# Reading the interface between a minibinder and rice NSHB1

The target is anaerobic nitrite reductase NSHB1 from rice: MALVEDNNAVAVSFSEEQEALVLKSWAILKKDSANIALRFFLKIFEVAPSASQMFSFLRNSDVPLEKNPKLKTHAMSVFVMTCEAAAQLRKAGKVTVRDTTLKRLGATHLKYGVGDAHFEVVKFALLDTIKEEVPADMWSPAMKSAWSEAYDHLVAAIKQEMKPAE

The starting design is a 68-residue minibinder: SRPLLVKMIYYFLMGPFDGMDYDAMAAAHRRYARQAAAGDPDASDDFLRAMERIFLKWEREAEERARQ

Computed backbone of the complex, before any changes:
Amino acid sequence: MALVEDNNAVAVSFSEEQEALVLKSWAILKKDSANIALRFFLKIFEVAPSASQMFSFLRNSDVPLEKNPKLKTHAMSVFVMTCEAAAQLRKAGKVTVRDTTLKRLGATHLKYGVGDAHFEVVKFALLDTIKEEVPADMWSPAMKSAWSEAYDHLVAAIKQEMKPAE
Amino acid sequence: SRPLLVKMIYYFLMGPFDGMDYDAMAAAHRRYARQAAAGDPDASDDFLRAMERIFLKWEREAEERARQ
């Protein structure tokens, strides 16, 4: 009785068990986040070489990517923010600044920017990086699913925040 | 709801950041590393607030440039 719609209709949920897996692995990853984050971004560029051209600090640089200090700093910011968002996914009541101006600016970019393919490249790079960096006995289908679902929730939130105000 | 954090992640994944204060970002990361190593329970919140300040400053300046 399994249908394709049944698989697509299963709401992605983020359970306490999935949260525990993310927190367990993040505690390990954060100890070396700068190096791990750089490797994460290098994987993005391996899969999608043209993505490097999106970053002004890369377009005219003579420095190899792996030694570019702005790329290191940028990658660490993305990686830590992404992992912290995943780690905090289930927390209730944690309030940050609400900013409708930011929402309007982001909506313009999403409307004219990259789509689902880019988010999937980032997803692959994130999951492959975490697989490589956690202890081998910690990586499991359940761990992969926890990070994959946390990332999917983040992408859904990105798309919602990037919609034009109605 | 975490709209600013989500927006920052999106922009950083996609974004050209002319004028972004990478020195301030690097300093925020060094503080985060020290706080995390010390088991400071405020590490994540302090880091996210620092990133918010850096990003919002950049965005205000970017909006001003776009109006010119």

The site is mostly helical. The binder's first helix lies against a nonpolar target surface that includes Val78, Met81, Phe119 and Ile158, while its second and third helices reach polar target residues such as Thr73, Ser77 and Glu84. Every structure and binding effect here is computed, with nothing measured.

Each mutant is built on the working design, the best so far, and compared with it. Substituted residues are always the binder's, and the residues they touch are the target's.

## Arginine 2 to threonine, methionine 25 to serine

Arg2 has no lasting partner, and Met25 rests on Thr73. Is this mutant affinity-enhancing, affinity-reducing or neutral?

It is predicted to be affinity-reducing. Thr2 finds Ala92 and Val95, but Ser25 hardly reaches Thr73. Lost packing may be the cost, though the two effects cannot be separated.

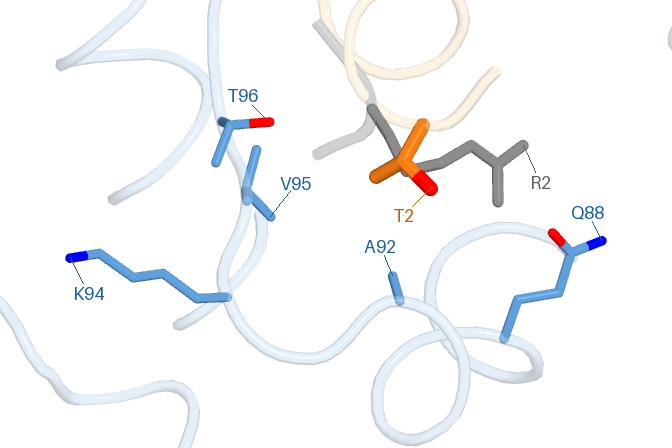
Arginine 2 to threonine is shown near target Ala92 and Val95, with the old side chain gray, the new one orange and target residues blue. Only one of the repeated predictions is pictured each time, with dashes for its possible hydrogen bonds; the text counts only contacts that most of the models share.

## Valine 6 to leucine, lysine 7 to arginine, serine 44 to aspartate

Val6 touches Ala157 and Ile158, Lys7 hydrogen-bonds to the Leu102 backbone, and Ser44 to Glu84. Is the mutant an upgrade or a downgrade?

A predicted downgrade. Leu6 adds Glu161, while Arg7 and Asp44 form salt bridges with Glu161 and Lys30 respectively. However, Asp44 puts negative charge beside Glu84, and repulsion may outweigh those gains.

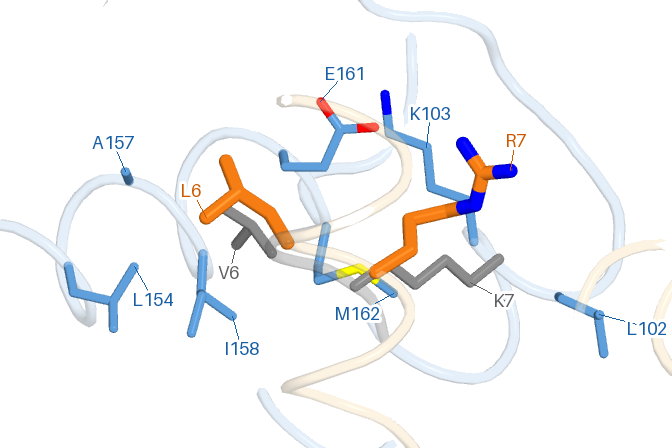
Valine 6 to leucine and lysine 7 to arginine appear with target Leu102, Ile158 and Glu161.

## Tyrosine 10 to methionine, methionine 14 to glutamine, alanine 26 to lysine

Tyr10 sits among Leu110, Phe119, Ile158 and Met162. Met14 meets His109, Val114 and His118, and Ala26 grazes Thr73. Are these substitutions likely to reinforce the interaction?

No, they are expected to undermine it severely. The binder cannot be placed reliably, so there are no contacts to interpret. Losing an aromatic ring and adding polar groups plausibly spoils the hydrophobic fit.

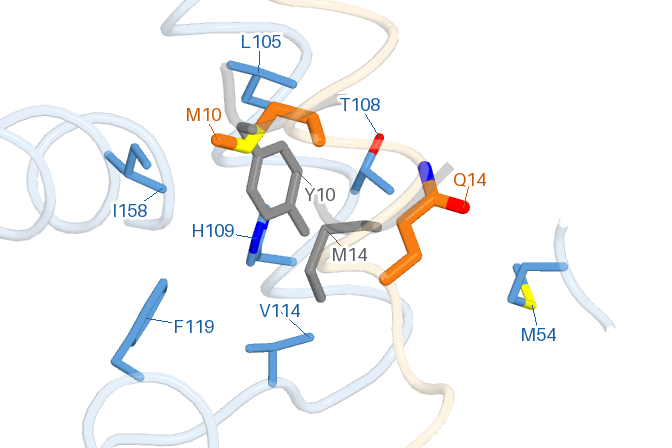
Tyrosine 10 to methionine and methionine 14 to glutamine appear with target His109, Phe119 and Ile158.

## Tyrosine 10 to tryptophan

Tyr10's partners, including Leu110 and Phe119, are nonpolar. Does a larger ring enhance binding?

No, it reduces predicted binding. Trp10 keeps Ile158 and Met162 and adds Leu102, Gly106, His109 and Glu161, but leaves Leu110 and Phe119. Shape seems to matter more here than sheer surface.

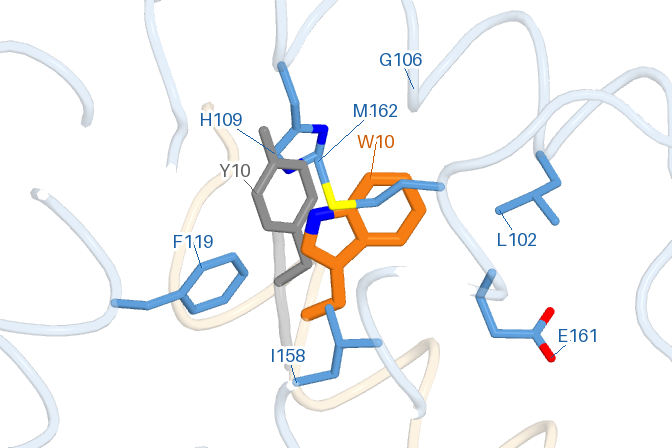
Tyrosine 10 to tryptophan appears with target Phe119, Ile158 and Met162.

## Leucine 5 to tyrosine

Leu5, in the first helix, lies against Met81 and Ala85. Does tyrosine undermine what the working design does well?

Yes, modelled binding falls sharply. Tyr5 keeps both partners, reaches Glu84 and hydrogen-bonds to Gln88, yet binder Val6, Tyr10 and Leu13 each lose packing. The bulky ring may unseat the helix.

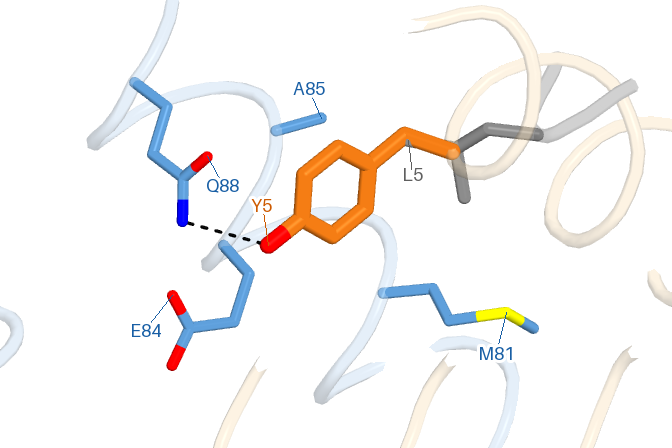
Leucine 5 to tyrosine appears with target Met81, Ala85 and Gln88.

## Valine 6 to leucine, methionine 51 to leucine

Val6 contacts Ala157 and Ile158, and Met51, in the third helix, contacts Met81. Does this pair raise affinity, lower it or leave it alone?

The prediction is neutral. Leu6 adds Lys94 and Leu51 adds Ser77. Both keep the old partners, so these conservative substitutions probably do the same job.

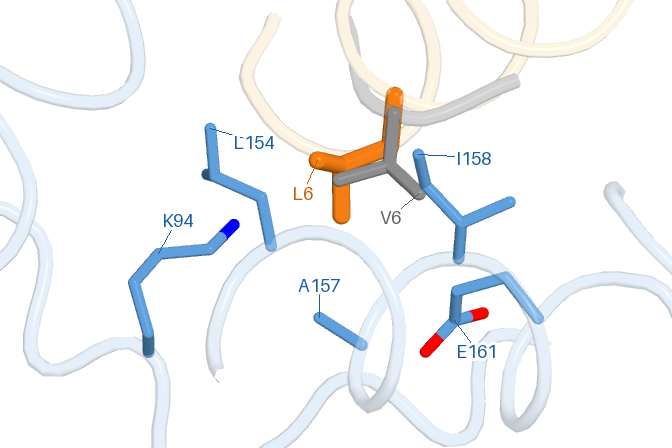
Valine 6 to leucine appears with target Lys94, Ala157 and Ile158.

## Leucine 4 to phenylalanine, valine 6 to leucine

Leu4 only brushes Leu102, while Val6 rests on Ala157 and Ile158. Is enlarging both an upgrade or a downgrade?

A slight downgrade, as computed. Phe4 gains Thr101 and Leu105, and Leu6 keeps valine's partners. Losses elsewhere, including binder Ile9 against Leu154, may offset the gain.

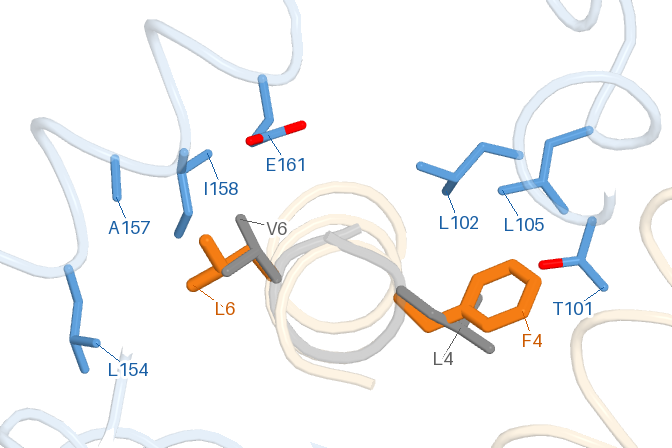
Leucine 4 to phenylalanine and valine 6 to leucine appear with target Thr101, Leu105 and Ile158.

## Histidine 29 to asparagine

His29, in the second helix, touches Met76 and hydrogen-bonds to Ser77's side chain and backbone. Is asparagine likely to reinforce the interaction?

Yes, reinforcement is predicted, and this becomes the working design. Asn29 keeps Met76 and the Ser77 side-chain bond, and now bonds to the Thr73 backbone. The compact amide may seat the helix better, as binder Tyr32 and Ala36 both gain contact with Lys30.

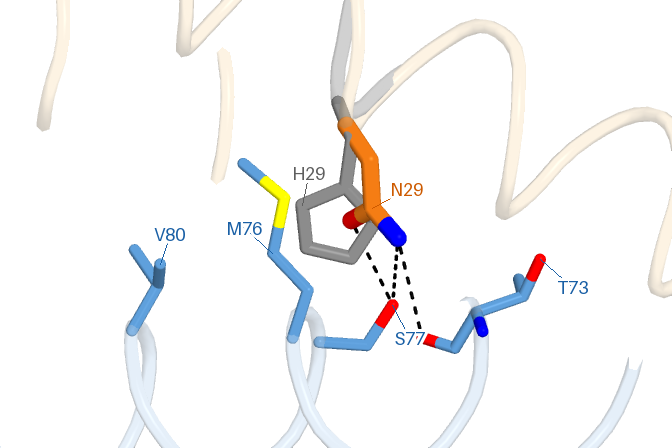
Histidine 29 to asparagine appears with target Thr73, Met76 and Ser77.

## Glycine 15 to tyrosine, asparagine 29 to leucine, tyrosine 32 to asparagine

Loop residue Gly15 skims Met54, Phe55 and Ser56. Asn29 bonds to Thr73 and Ser77, while Tyr32 covers Lys30, Met76 and Val80 and bonds to Glu84. Does this mutant enhance binding?

No, it greatly reduces predicted binding, and the binder shifts position. Tyr15 makes little contact, Leu29 touches Thr73 and Met76 without hydrogen bonds, and Asn32 has no stable partner. The second helix probably loses its anchoring.

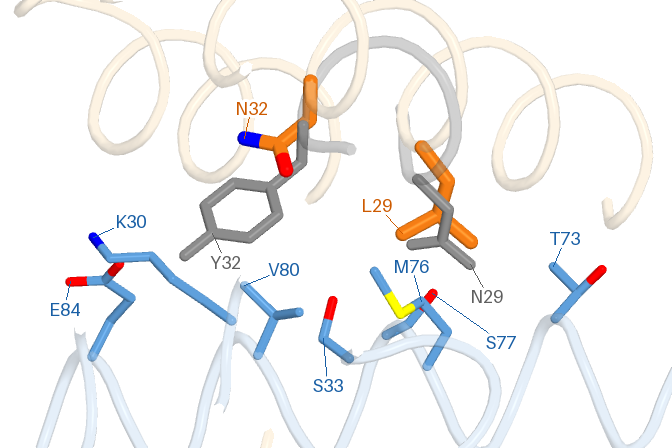
Asparagine 29 to leucine and tyrosine 32 to asparagine appear with target Thr73, Ser77 and Glu84.

## Proline 3 to tyrosine, serine 44 to histidine

Pro3 scarcely meets Glu161, and Ser44 hydrogen-bonds to Glu84 and Gln88. Do these substitutions undermine the working design?

No, the mutant is predicted to keep pace. Tyr3 lies on Val97 and Leu102 and bonds to Asp99, while His44 bonds to Glu84 and merely touches Gln88. Gains and losses may cancel.

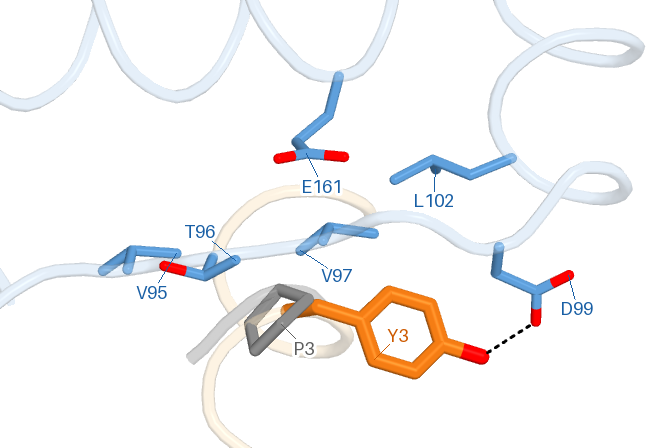
Proline 3 to tyrosine appears with target Val97, Asp99 and Leu102.

## Arginine 2 to phenylalanine, methionine 25 to leucine, methionine 51 to leucine

Arg2 hovers near Leu89, Ala92 and Val95. Met25 touches Thr73, and Met51 touches Ser77 and Met81. Would you call this mutant affinity-enhancing, affinity-reducing or neutral?

It is computed to be slightly affinity-enhancing, and all three substitutions carry forward. Phe2 settles among Ala85, Gln88, Leu89, Ala92, Val95 and Leu154, while Leu25 makes only glancing contact and Leu51 keeps Met81. Filling a largely nonpolar patch with a ring is a plausible reason, though Phe2 is not tested alone.

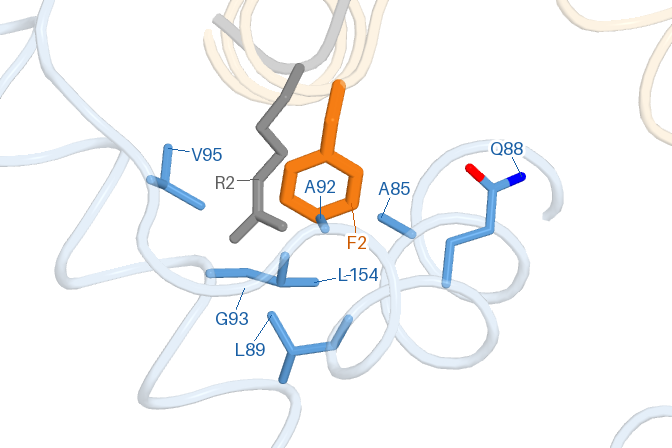
Arginine 2 to phenylalanine appears with target Ala85, Leu89 and Ala92.

## Valine 6 to leucine

Val6 still sits on Ala157 and Ile158. Is leucine by itself an upgrade or a downgrade?

Neither; the prediction is a sideways move. Leu6 touches the same residues, suggesting that either aliphatic side chain suffices.

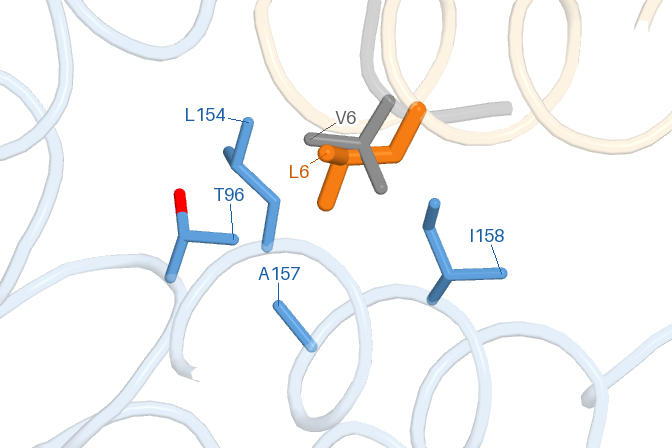
Valine 6 to leucine appears with target Leu154, Ala157 and Ile158.

## Tyrosine 22 to glutamate

Tyr22, in the second helix, spans Phe57, Lys70 and Thr73 and hydrogen-bonds to His74. Is glutamate likely to reinforce the interaction?

No, it is expected to leave it about as it is. Glu22 keeps only Lys70, but their new salt bridge may compensate for the missing ring.

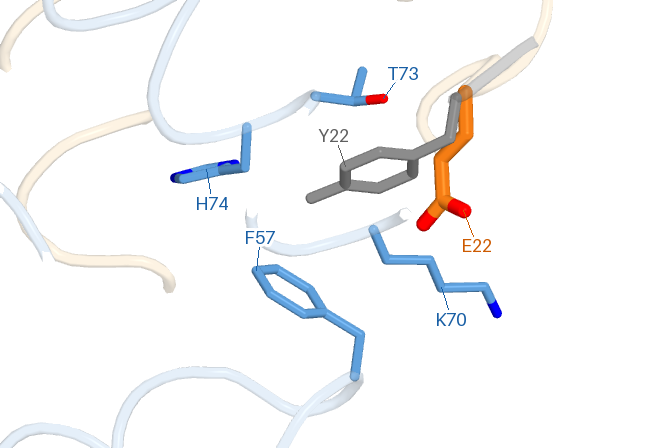
Tyrosine 22 to glutamate appears with target Phe57, Lys70 and His74.

## Valine 6 to leucine, alanine 36 to valine

Val6 meets Ala157 and Ile158, and Ala36, in the second helix, meets Lys30. Does the extra bulk enhance binding?

No, modelled binding is essentially unaltered. Val36 adds Lys31 while Leu6 lets go of Ala157, apparently an even trade.

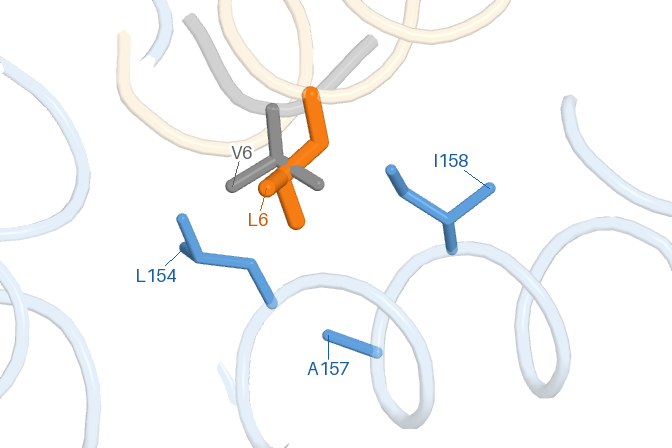
Valine 6 to leucine is drawn beside target Ala157 and Ile158.

## Valine 6 to leucine, phenylalanine 17 to leucine

Val6 lies on Ala157 and Ile158, and loop residue Phe17 leans on His74. Does this pair undermine what already works?

No, it builds slightly on predicted binding, and both substitutions join the working design. Leu6 keeps the same partners, and Leu17 only grazes His74. Since Leu6 alone is neutral, the gain probably involves Leu17, though its contacts do not explain why.

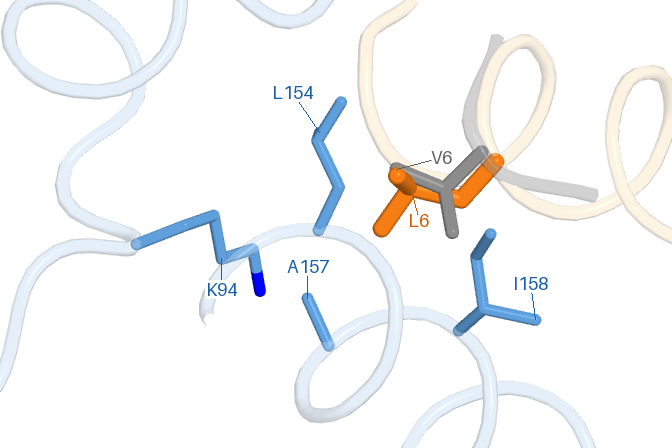
Valine 6 to leucine is drawn with target Lys94, Ala157 and Ile158.

## Tyrosine 22 to histidine, alanine 36 to aspartate

Tyr22 contacts Phe57, Lys70, Thr73 and His74, and Ala36 contacts Lys30. Should affinity rise, fall or hold?

It is predicted to hold. His22 retains only Phe57 and Lys70, while Asp36 forms a salt bridge with Lys31 that may make up the difference.

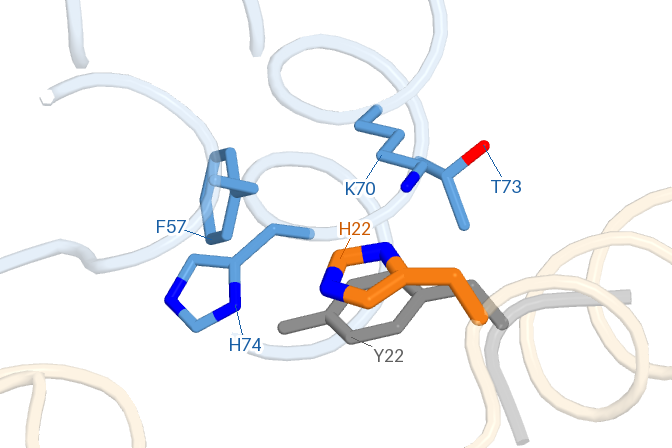
Tyrosine 22 to histidine appears with target Phe57, Lys70 and His74.

## Phenylalanine 2 to leucine, tyrosine 32 to phenylalanine

Phe2 now touches Ala85, Gln88, Leu89, Ala92 and Lys94. Tyr32 covers Lys30, Met76 and Val80 and bonds to Glu84. Is this mutant an upgrade or a downgrade?

Neither, by prediction, so the working design stays. Leu2 touches Ala92 and Val95, and Phe32 loses the hydrogen bond but keeps the packing and adds Trp26. The ring at position 32 seems to matter more than its hydroxyl.

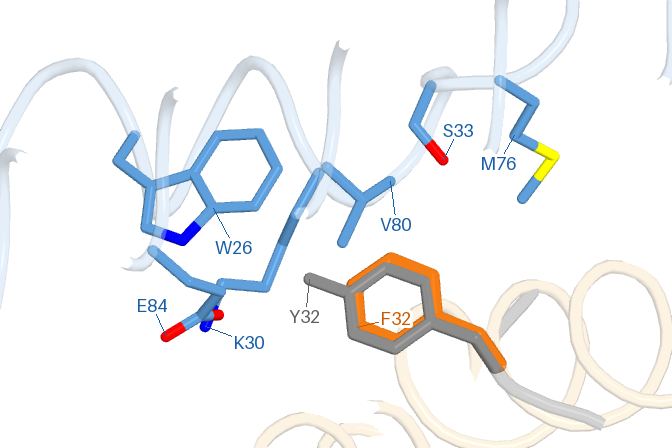
Tyrosine 32 to phenylalanine appears with target Trp26, Met76 and Glu84.

## What this target wants from a binder

The best design overall is: SFPLLLKMIYYFLMGPLDGMDYDALAAANRRYARQAAAGDPDASDDFLRALERIFLKWEREAEERARQ

It differs from the start by Phe2, Leu6, Leu17, Leu25, Asn29 and Leu51, and is predicted to bind far better, with a confidently modelled interface.

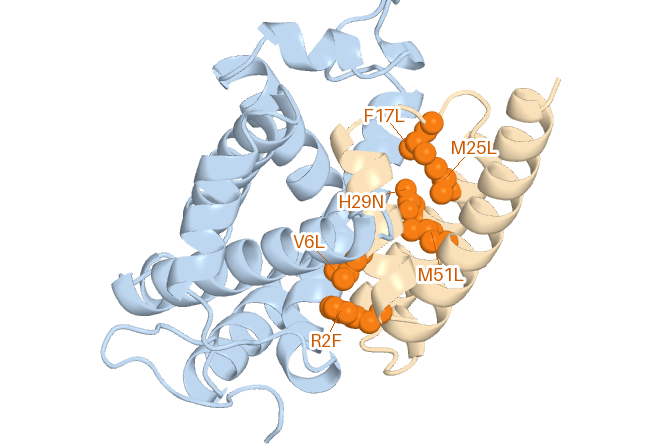
The whole complex shows the target in pale blue and the binder in pale orange, with side chains that differ from the start as orange spheres.

The predictions favor a hydrophobic first helix with closely fitted side chains. Binder Leu5 lies on target Met81 and Ala85, and binder Tyr10 on target Phe119, Ile158 and Met162. Binder Met8, Ile9, Phe12 and Leu13, never varied, extend this face along with Met14. Position 2 accepts phenylalanine or leucine, and position 6 valine or leucine.

On the second helix, they favor a small hydrogen-bonding amide at position 29, facing target Thr73 and Ser77, and an aromatic ring at 32 over target Met76 and Val80. Positions 22 and 36 are more permissive and tolerate acidic residues beside target lysines.

The predictions argue against tyrosine at 5 and tryptophan at 10, despite the new contacts each makes. With less certainty, because these substitutions come in combinations, they also discourage placing an acid at 44 beside target Glu84, replacing Tyr10 and Met14 with methionine and glutamine, or removing the hydrogen bonds at 29 along with the ring at 32.